Fitting a nanobody to a bacterial monooxygenase

A protein surface that mixes small loop residues with long, charged side chains poses two chemical problems. A binder must fit closely against modest nonpolar patches, and it must compensate any charged or polar group that it takes away from water. The site considered here, on an antibiotic biosynthesis monooxygenase from Pseudonocardiales, is of this kind.

The target sequence is: MAIVVRAELRIAPGTREEFLKAATALTDAAAKEAGTLRYDWYTSDDPTEFVVIEEYADPDAALAHNQNCAVLLRRIGKVAEITSADLHGYLGPTLEAWVAERSFAHAYSPLG

The starting binder, a nanobody of 112 residues, is: EVQLVESGGGLVQAGGSLRLSCVASGIDIGDTAMAWYRQPPGNERDWVATIFGDKTEYADSVKGRFTVSRDNAKNTLYLQMNSLEPEDTATYYCWDFLGNIWGQGTLVTVSS

Predicted complex (target, then binder):
């Protein structure tokens, strides 16, 4: 079952160019991942705010993305903070643990 | 617990130089973006400079005059301030982006 993630991020002042380089690299890597179905970035009129919407074929695909992009995700984490993350679907035990460890993260099960 | 302690402020004549230090404990400053802000008397805090990874960025008002750097072995952030102007008079704060932690500030007074 698909996993859909919406995450909000705030970046450190002065770091927009570095953040956009990493976000572009993540998008390029995601495009090559068979299990990553969507990886879209959005901005607002606040230049430090970003949203990413991600879709994965299943929980293993989401975990594979994190492993494949570990270096990029670590680099982006030095200049960006996830302020909200909503994960939708049947997440499985690893993603459920990830959500449980993070106050900004919330899990939503399918309605029916 | 994370603590940031600024030092090196003082009275300096216009055209002079100062180096500010910010000693961190409870975090590794190499793992986060670090910034300097300043608060002129009776005004809000203004961003001055950010260091992240091996990159630096500066507010337009200080470019070419101020240099941010860090010594990861000493867990210390620096701000080298050259060609000081009376408008640089402010309390200077270091700031940890990921922890959203401020130091106590160090006062810089630039006399004409």
């Amino acid at each position: 079952m698909a996993i859909v993630v919406r995450a909000e991020l705030r970046i450190a002042p002065g770091t927009r160019e570095e953040f956009l380089k990493a976000a572009t690299a993540l998008t390029d890597a995601a495009a090559k991942e068979a299990g990553t179905l969507r990886y879209d970035w959005y901005t607002s009129d606040d230049p430090t705010e970003f949203v990413v919407i991600e879709e994965y074929a299943d929980p293993d695909a989401a975990l594979a993305h994190n492993q494949n992009c570990a270096v990029l995700l670590r680099r982006i984490g030095k200049v960006a903070e996830i302020t909200s993350a909503d994960l939708h679907g049947y997440l499985g035990p690893t993603l459920e643990a990830w959500v449980a460890e993070r106050s900004f993260a919330h899990a939503y099960s399918p309605l029916g | 617990e994370v603590q940031l302690v600024e030092s090196g402020g003082g009275l300096v004549q216009a055209g002079g130089s100062l180096r500010l230090s910010c000693v961190a404990s409870g975090i590794d400053i190499g793992d986060t973006a670090m910034a300097w802000y300043r608060q002129p008397p009776g005004n809000e805090r203004d961003w001055v400079a950010t260091i992240f990874g091996d990159k630096t960025e500066y507010a337009d008002s200080v470019k070419g005059r101020f240099t941010v750097s860090r010594d990861n072995a000493k867990n210390t952030l620096y701000l080298q301030m050259n060609s000081l102007e009376p408008e640089d008079t402010a309390t200077y704060y270091c700031w940890d982006f990921l922890g959203n932690i401020w130091g106590q500030g160090t006062l810089v007074t630039v006399s004409s």

Numbering runs sequentially along each chain and follows no antibody convention. Every structure and outcome below comes from computation, and none from an assay.

The site joins two stretches of the target. One runs from strand residues Arg10 and Ile11 through a loop, Ala12 to Thr15, to helical Glu18. The other runs from helical Gly77, Lys78 and Val79 into strand residues Ala80 and Glu81. Each mutant is made from, and compared with, the working design, meaning the best sequence so far.

The first mutant changes glycine 30 to alanine and alanine 33 to proline, both in the binder's CDR1 loop. Our model suggests that the pair hinders recognition of the target. Beforehand, Gly30 grazes target Lys78, and Ala33 shares a backbone hydrogen bond with that lysine. The mutant cannot be placed reliably on the target. Proline lacks an amide hydrogen and restricts the backbone, which may disrupt this pairing, although losing the flexible glycine could also matter. Neither change is kept.

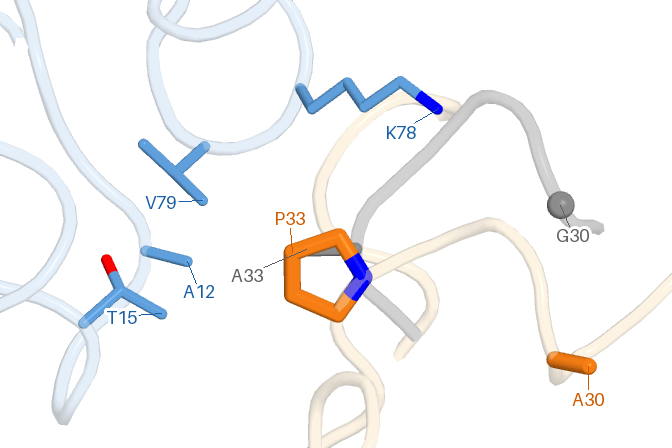
Glycine 30 to alanine and alanine 33 to proline, with old side chains gray, new ones orange, and target Ala12, Thr15, Lys78 and Val79 blue. These views use one predicted model apiece and draw its polar contacts as dashes; the text counts only contacts that most of the models share.

The next mutant changes phenylalanine 52 to tryptophan in CDR2. Next to the working design, it is predicted to bind better. Both rings rest against target Thr15, Glu18 and Val79, where the two stretches meet, so the larger indole presumably covers the same patch more fully. Trp52 is carried forward.

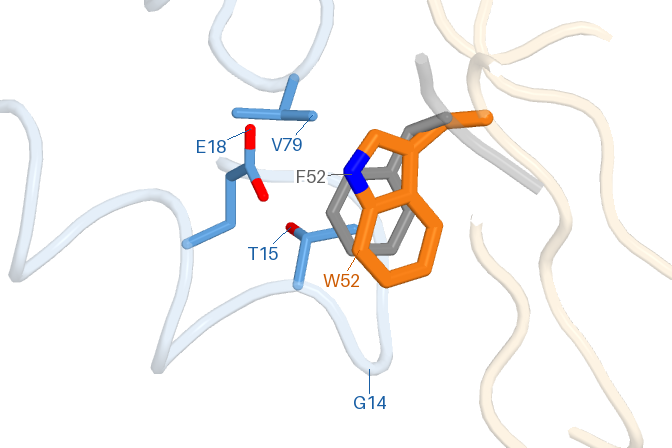
Phenylalanine 52 to tryptophan, beside target Gly14, Thr15, Glu18 and Val79.

Changing lysine 55 to asparagine, also in CDR2, seems to do essentially nothing to predicted binding. The lysine lies against target Glu18 and forms a salt bridge with it, whereas asparagine finds no lasting partner. The bridge may barely repay the cost of desolvating its charges. Lys55 stays.

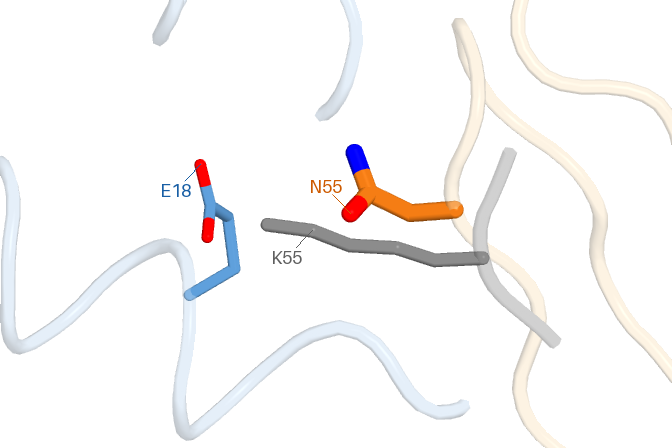
Lysine 55 to asparagine, beside target Glu18.

Another CDR2 mutant changes tryptophan 52 to leucine and glutamate 57 to aspartate. It probably binds far worse, according to the model. In the working design, Trp52 covers target Thr15, Glu18 and Val79, and Glu57 touches target Gly14. With both shortened, no dependable complex emerges. Lost packing is a plausible cause, but neither change can be singled out, and both are discarded.

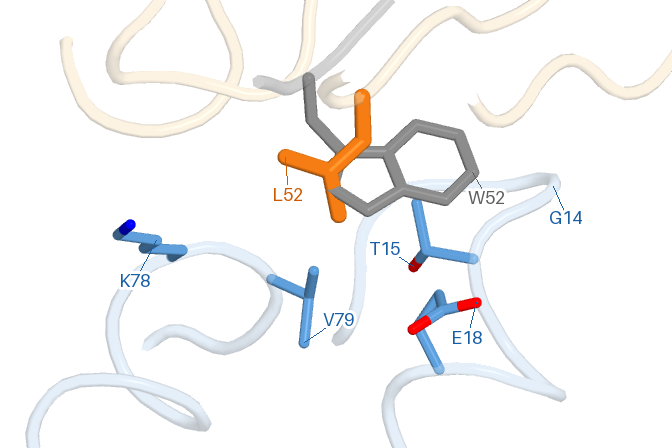
Tryptophan 52 to leucine, among target Gly14, Thr15, Glu18, Lys78 and Val79.

In CDR3, a mutant changes leucine 98 to lysine. Our model suggests that this enhances recognition. Leucine only brushes target Gly77 and Ala80, and lysine is just as lightly engaged with target Arg10 and Glu81. Such faint contacts explain little, though lysine may better suit a wet edge near a glutamate. Lys98 joins the working design.

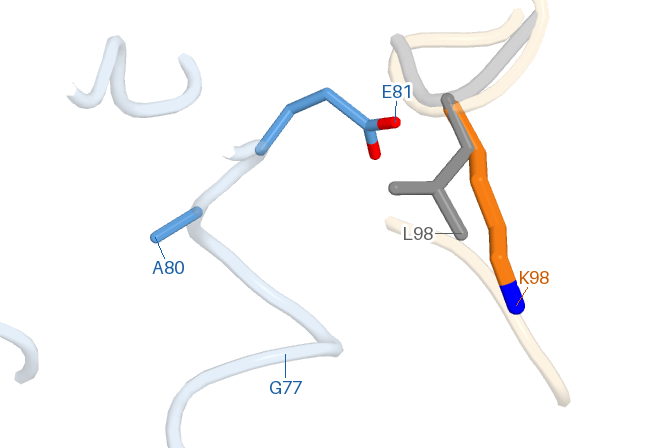
Leucine 98 to lysine, near target Gly77, Ala80 and Glu81.

The following mutant changes glycine 53 to aspartate in CDR2 and phenylalanine 97 to leucine in CDR3. Compared with the working design, it is predicted to bind far better. Where glycine has no regular partner, Asp53 lies against target Lys78 and forms a salt bridge. Leu97 retains the phenylalanine's backbone hydrogen bond to target Arg10 and its packing along target Arg10 to Ala12 and Val79 to Glu81. Binder Ala35, Trp95 and Asn100 also gain contact with target Pro13, Ala12 and Arg10, respectively. Charge pairing and a closer seat around the smaller leucine may both contribute. Both changes are kept.

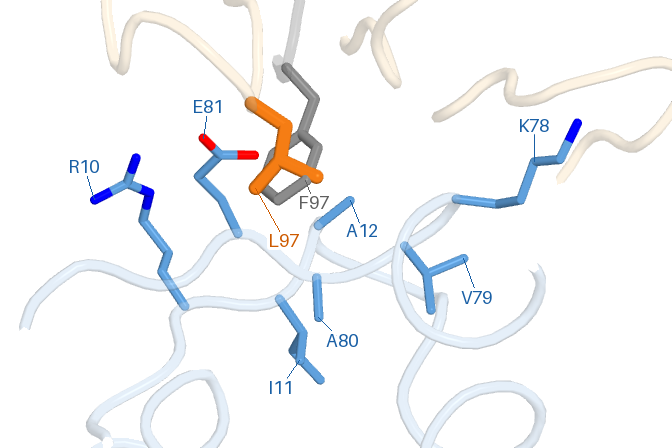
Phenylalanine 97 to leucine, with target Arg10 to Ala12 and Lys78 to Glu81.

Changing tryptophan 95 to leucine in CDR3 seems to hurt predicted binding. The indole rests on target Ala12 and Pro13, while leucine makes no sustained contact, and binder Ala35 and Tyr37 lose Pro13 as well. New backbone hydrogen bonds from binder Ala33 and Lys98 do not make up the difference. Leucine appears too short to reach the target loop, and Trp95 stays.

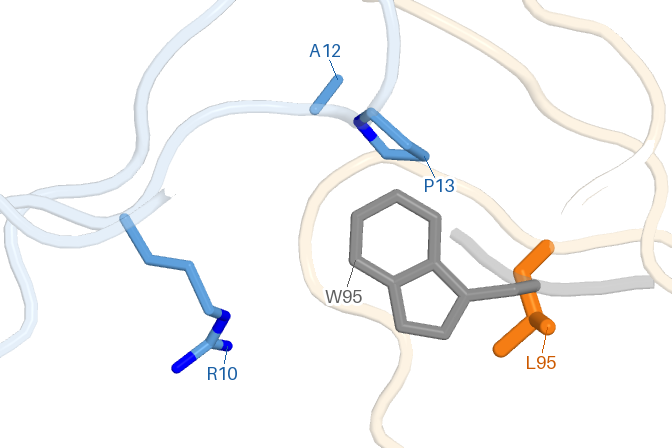
Tryptophan 95 to leucine, beside target Arg10, Ala12 and Pro13.

A mutant changing aspartate 53 to leucine and leucine 97 back to phenylalanine probably binds far worse, by the model's estimate. Leu53 still touches target Lys78 but cannot pair with its charge. Phe97 covers the same residues as leucine but lacks the backbone hydrogen bond to target Arg10, and the contacts recently gained by binder Ala35, Trp95 and Asn100 disappear. This supports keeping Asp53 and Leu97, without separating their contributions.

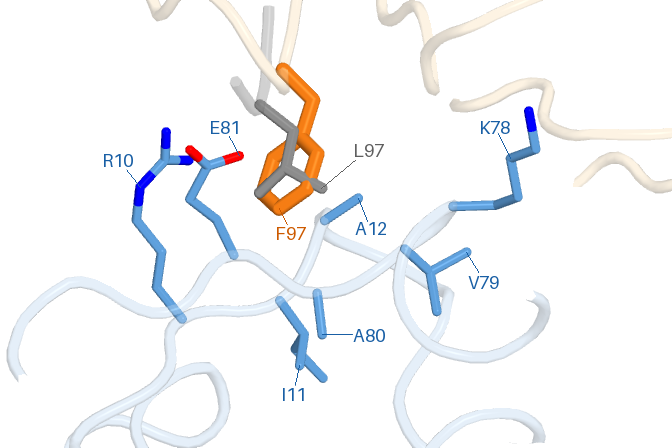
Leucine 97 to phenylalanine, with target Arg10 to Ala12 and Lys78 to Glu81.

Next come alanine 35 to leucine in CDR1 and tryptophan 52 back to phenylalanine. Our model suggests that together they greatly hinder recognition. Leu35 reaches target Ala12 as well as Pro13, and Phe52 keeps the tryptophan's partners. However, binder Tyr37, Trp95 and Asp53 lose their packing against target Pro13, Ala12 and Lys78, respectively. Phenylalanine is already the less favored ring at 52, and the bulkier Leu35 may also crowd its neighbors off the target. Both changes are dropped.

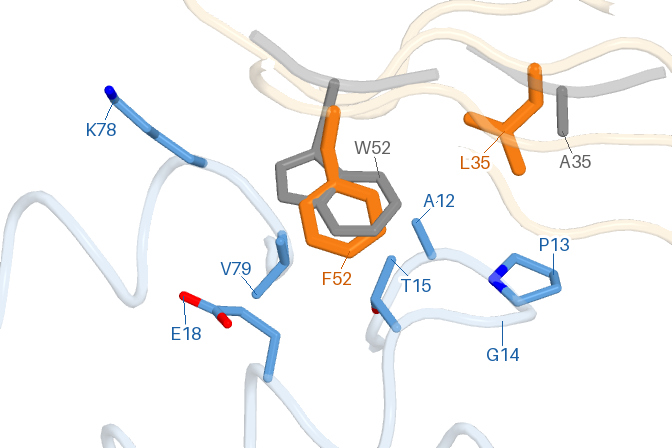
Alanine 35 to leucine and tryptophan 52 to phenylalanine, with target Ala12 to Thr15, Glu18, Lys78 and Val79.

Another mutant changes lysine 55 to arginine and leucine 97 to valine. Its predicted binding is worse than that of the working design. Arginine preserves the salt bridge to target Glu18. Valine keeps the backbone hydrogen bond but no longer packs against target Arg10 or Glu81, and binder Ala35 leaves target Pro13. Hydrogen bonds appear elsewhere, to target Gly77 and Lys78, but valine's shorter reach plausibly outweighs them. The working design stands.

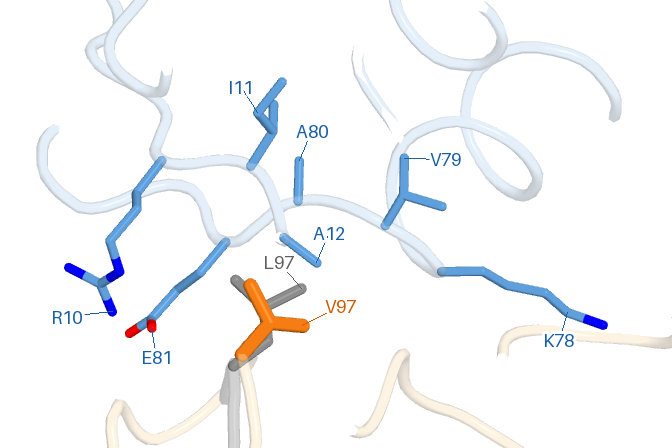
Leucine 97 to valine, with target Arg10 to Ala12 and Lys78 to Glu81.

Changing tryptophan 95 to tyrosine seems, in the model, to hurt. Tyrosine gains a hydrogen bond to target Arg10 but gives up target Ala12 and Pro13, and binder Leu97 loses target Glu81. As with leucine here, the inference is that broad contact with the loop matters. Trp95 is retained.

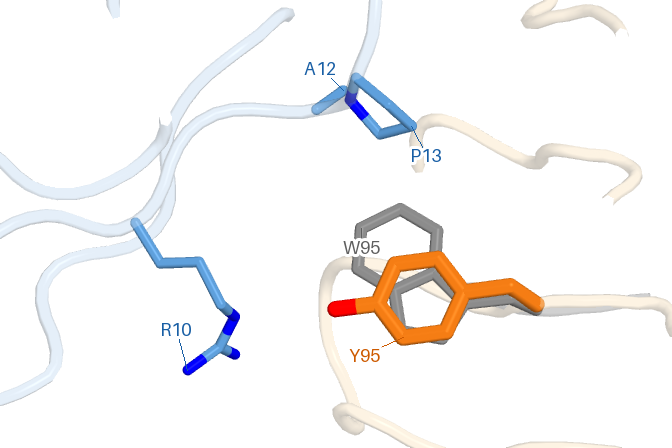
Tryptophan 95 to tyrosine, beside target Arg10, Ala12 and Pro13.

A mutant combining threonine 50 to serine in CDR2 with leucine 97 to valine is expected to bind far worse. Serine preserves threonine's hydrogen bond to the backbone of target Pro13. Val97 now touches only target Ala12, Val79 and Ala80 and loses the hydrogen bond to Arg10, while binder Ala35, Asp53 and Asn100 lose packing too. Threonine's methyl group may help seat the interface, but its role is not isolated. Neither change is adopted.

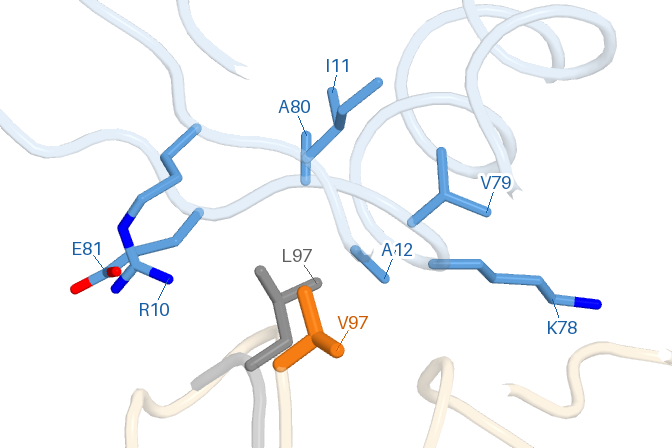
Leucine 97 to valine in this mutant, with target Arg10 to Ala12 and Lys78 to Glu81.

Back in CDR1, a mutant changes isoleucine 29 to valine. Our model suggests that recognition is about the same. Neither side chain holds a contact with the target, so trimming a carbon presumably goes unfelt at the interface. Ile29 stays.

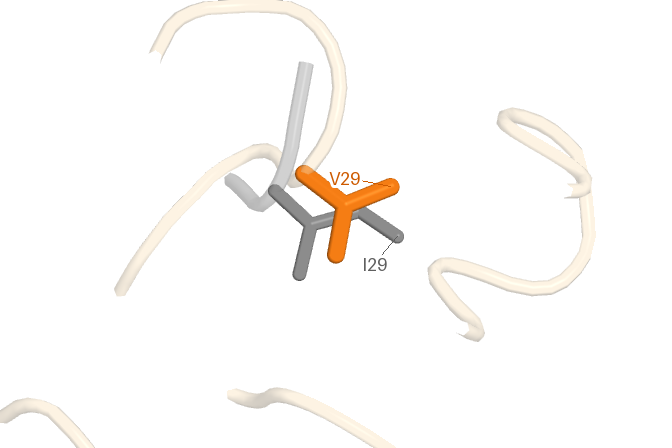
Isoleucine 29 to valine, with no target residue near enough to draw.

A further CDR1 mutant changes aspartate 28 to threonine and threonine 32 to glutamine. Next to the working design, it is predicted to bind better. Neither original residue engages the target steadily, nor does Thr28. The longer Gln32 lies against target Lys78 and hydrogen bonds to target Glu81 and the Gly77 backbone. Binder Asp31 gains packing and a salt bridge with Lys78, and binder Ala33 regains its backbone bond to that lysine, although binder Leu97 loses target Ala12. The contacts point toward glutamine, but the changes are tested only together, and both are kept.

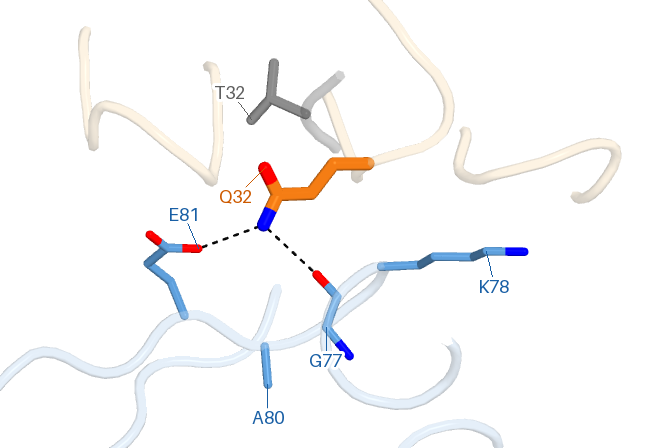
Threonine 32 to glutamine, beside target Gly77, Lys78, Ala80 and Glu81.

Changing alanine 33 to aspartate seems to hurt predicted binding severely. Alanine pairs its backbone with that of target Lys78, whereas the mutant has no trustworthy placement. Where main chains approach so closely, a carboxylate may lack both room and water, even with a lysine nearby. Ala33 stays.

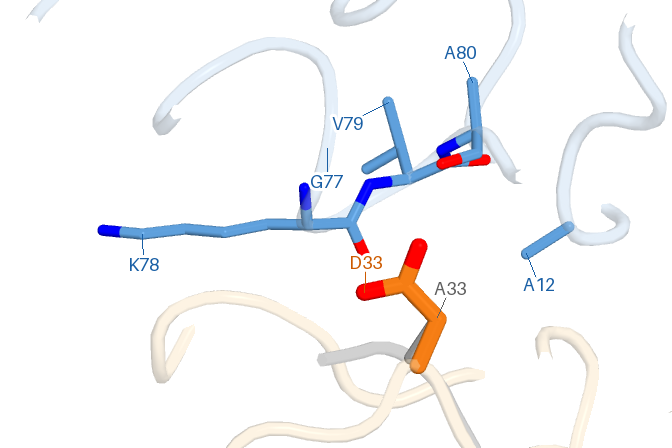
Alanine 33 to aspartate, laid onto the earlier design's pose, with target Ala12 and Gly77 to Ala80.

A mutant changing alanine 33 to tyrosine and leucine 97 to methionine probably binds far worse, according to the model. The original residues make backbone hydrogen bonds to target Lys78 and Arg10, respectively, and Leu97 lies along target Val79 to Glu81. No reliable arrangement is found for the mutant. Crowding at 33 would fit the proline and aspartate results, though methionine may share the blame. Both changes are rejected.

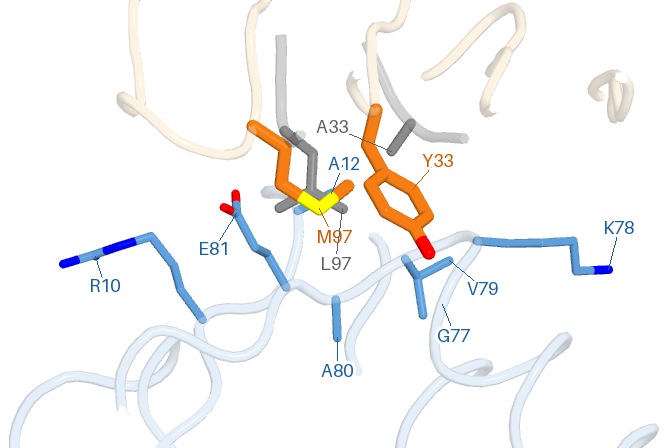
Alanine 33 to tyrosine and leucine 97 to methionine, with target Arg10, Ala12 and Gly77 to Glu81.

The best design overall therefore carries Thr28, Gln32, Trp52, Asp53, Leu97 and Lys98. It is predicted to bind far better than the starting nanobody, and its interface is modelled with confidence.

Its sequence is: EVQLVESGGGLVQAGGSLRLSCVASGITIGDQAMAWYRQPPGNERDWVATIWDDKTEYADSVKGRFTVSRDNAKNTLYLQMNSLEPEDTATYYCWDLKGNIWGQGTLVTVSS

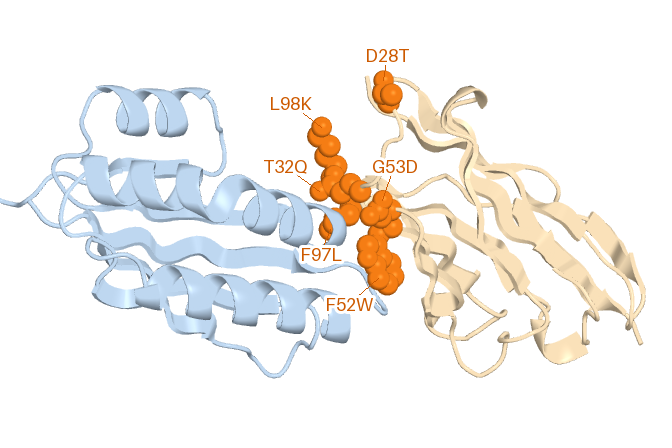
The whole final complex, with the target pale blue, the binder pale orange, and side chains that differ from the start as orange spheres.

The predictions favor a binder that covers the target's loop with broad rings and surrounds target Lys78 with polar partners. On the binder, this means tryptophan at 95 over target Ala12 and Pro13, and tryptophan at 52 over target Thr15, Glu18 and Val79. Binder Ala35, Tyr37, Trp47, Thr50 and Glu57 complete the cradle around the loop. Target Lys78 is best met by acidic side chains at binder positions 31 and 53, a long amide at 32 and a small alanine at 33. Leucine is the favored fit at binder position 97, against the target's strands, with lysine beside it at 98.

The predictions disfavor smaller side chains at binder positions 52 and 95 and an aspartate at 33. On the less direct evidence of paired changes, they also argue against proline or tyrosine at 33, added bulk at 35, a nonpolar residue at 53, and valine, phenylalanine or methionine at 97.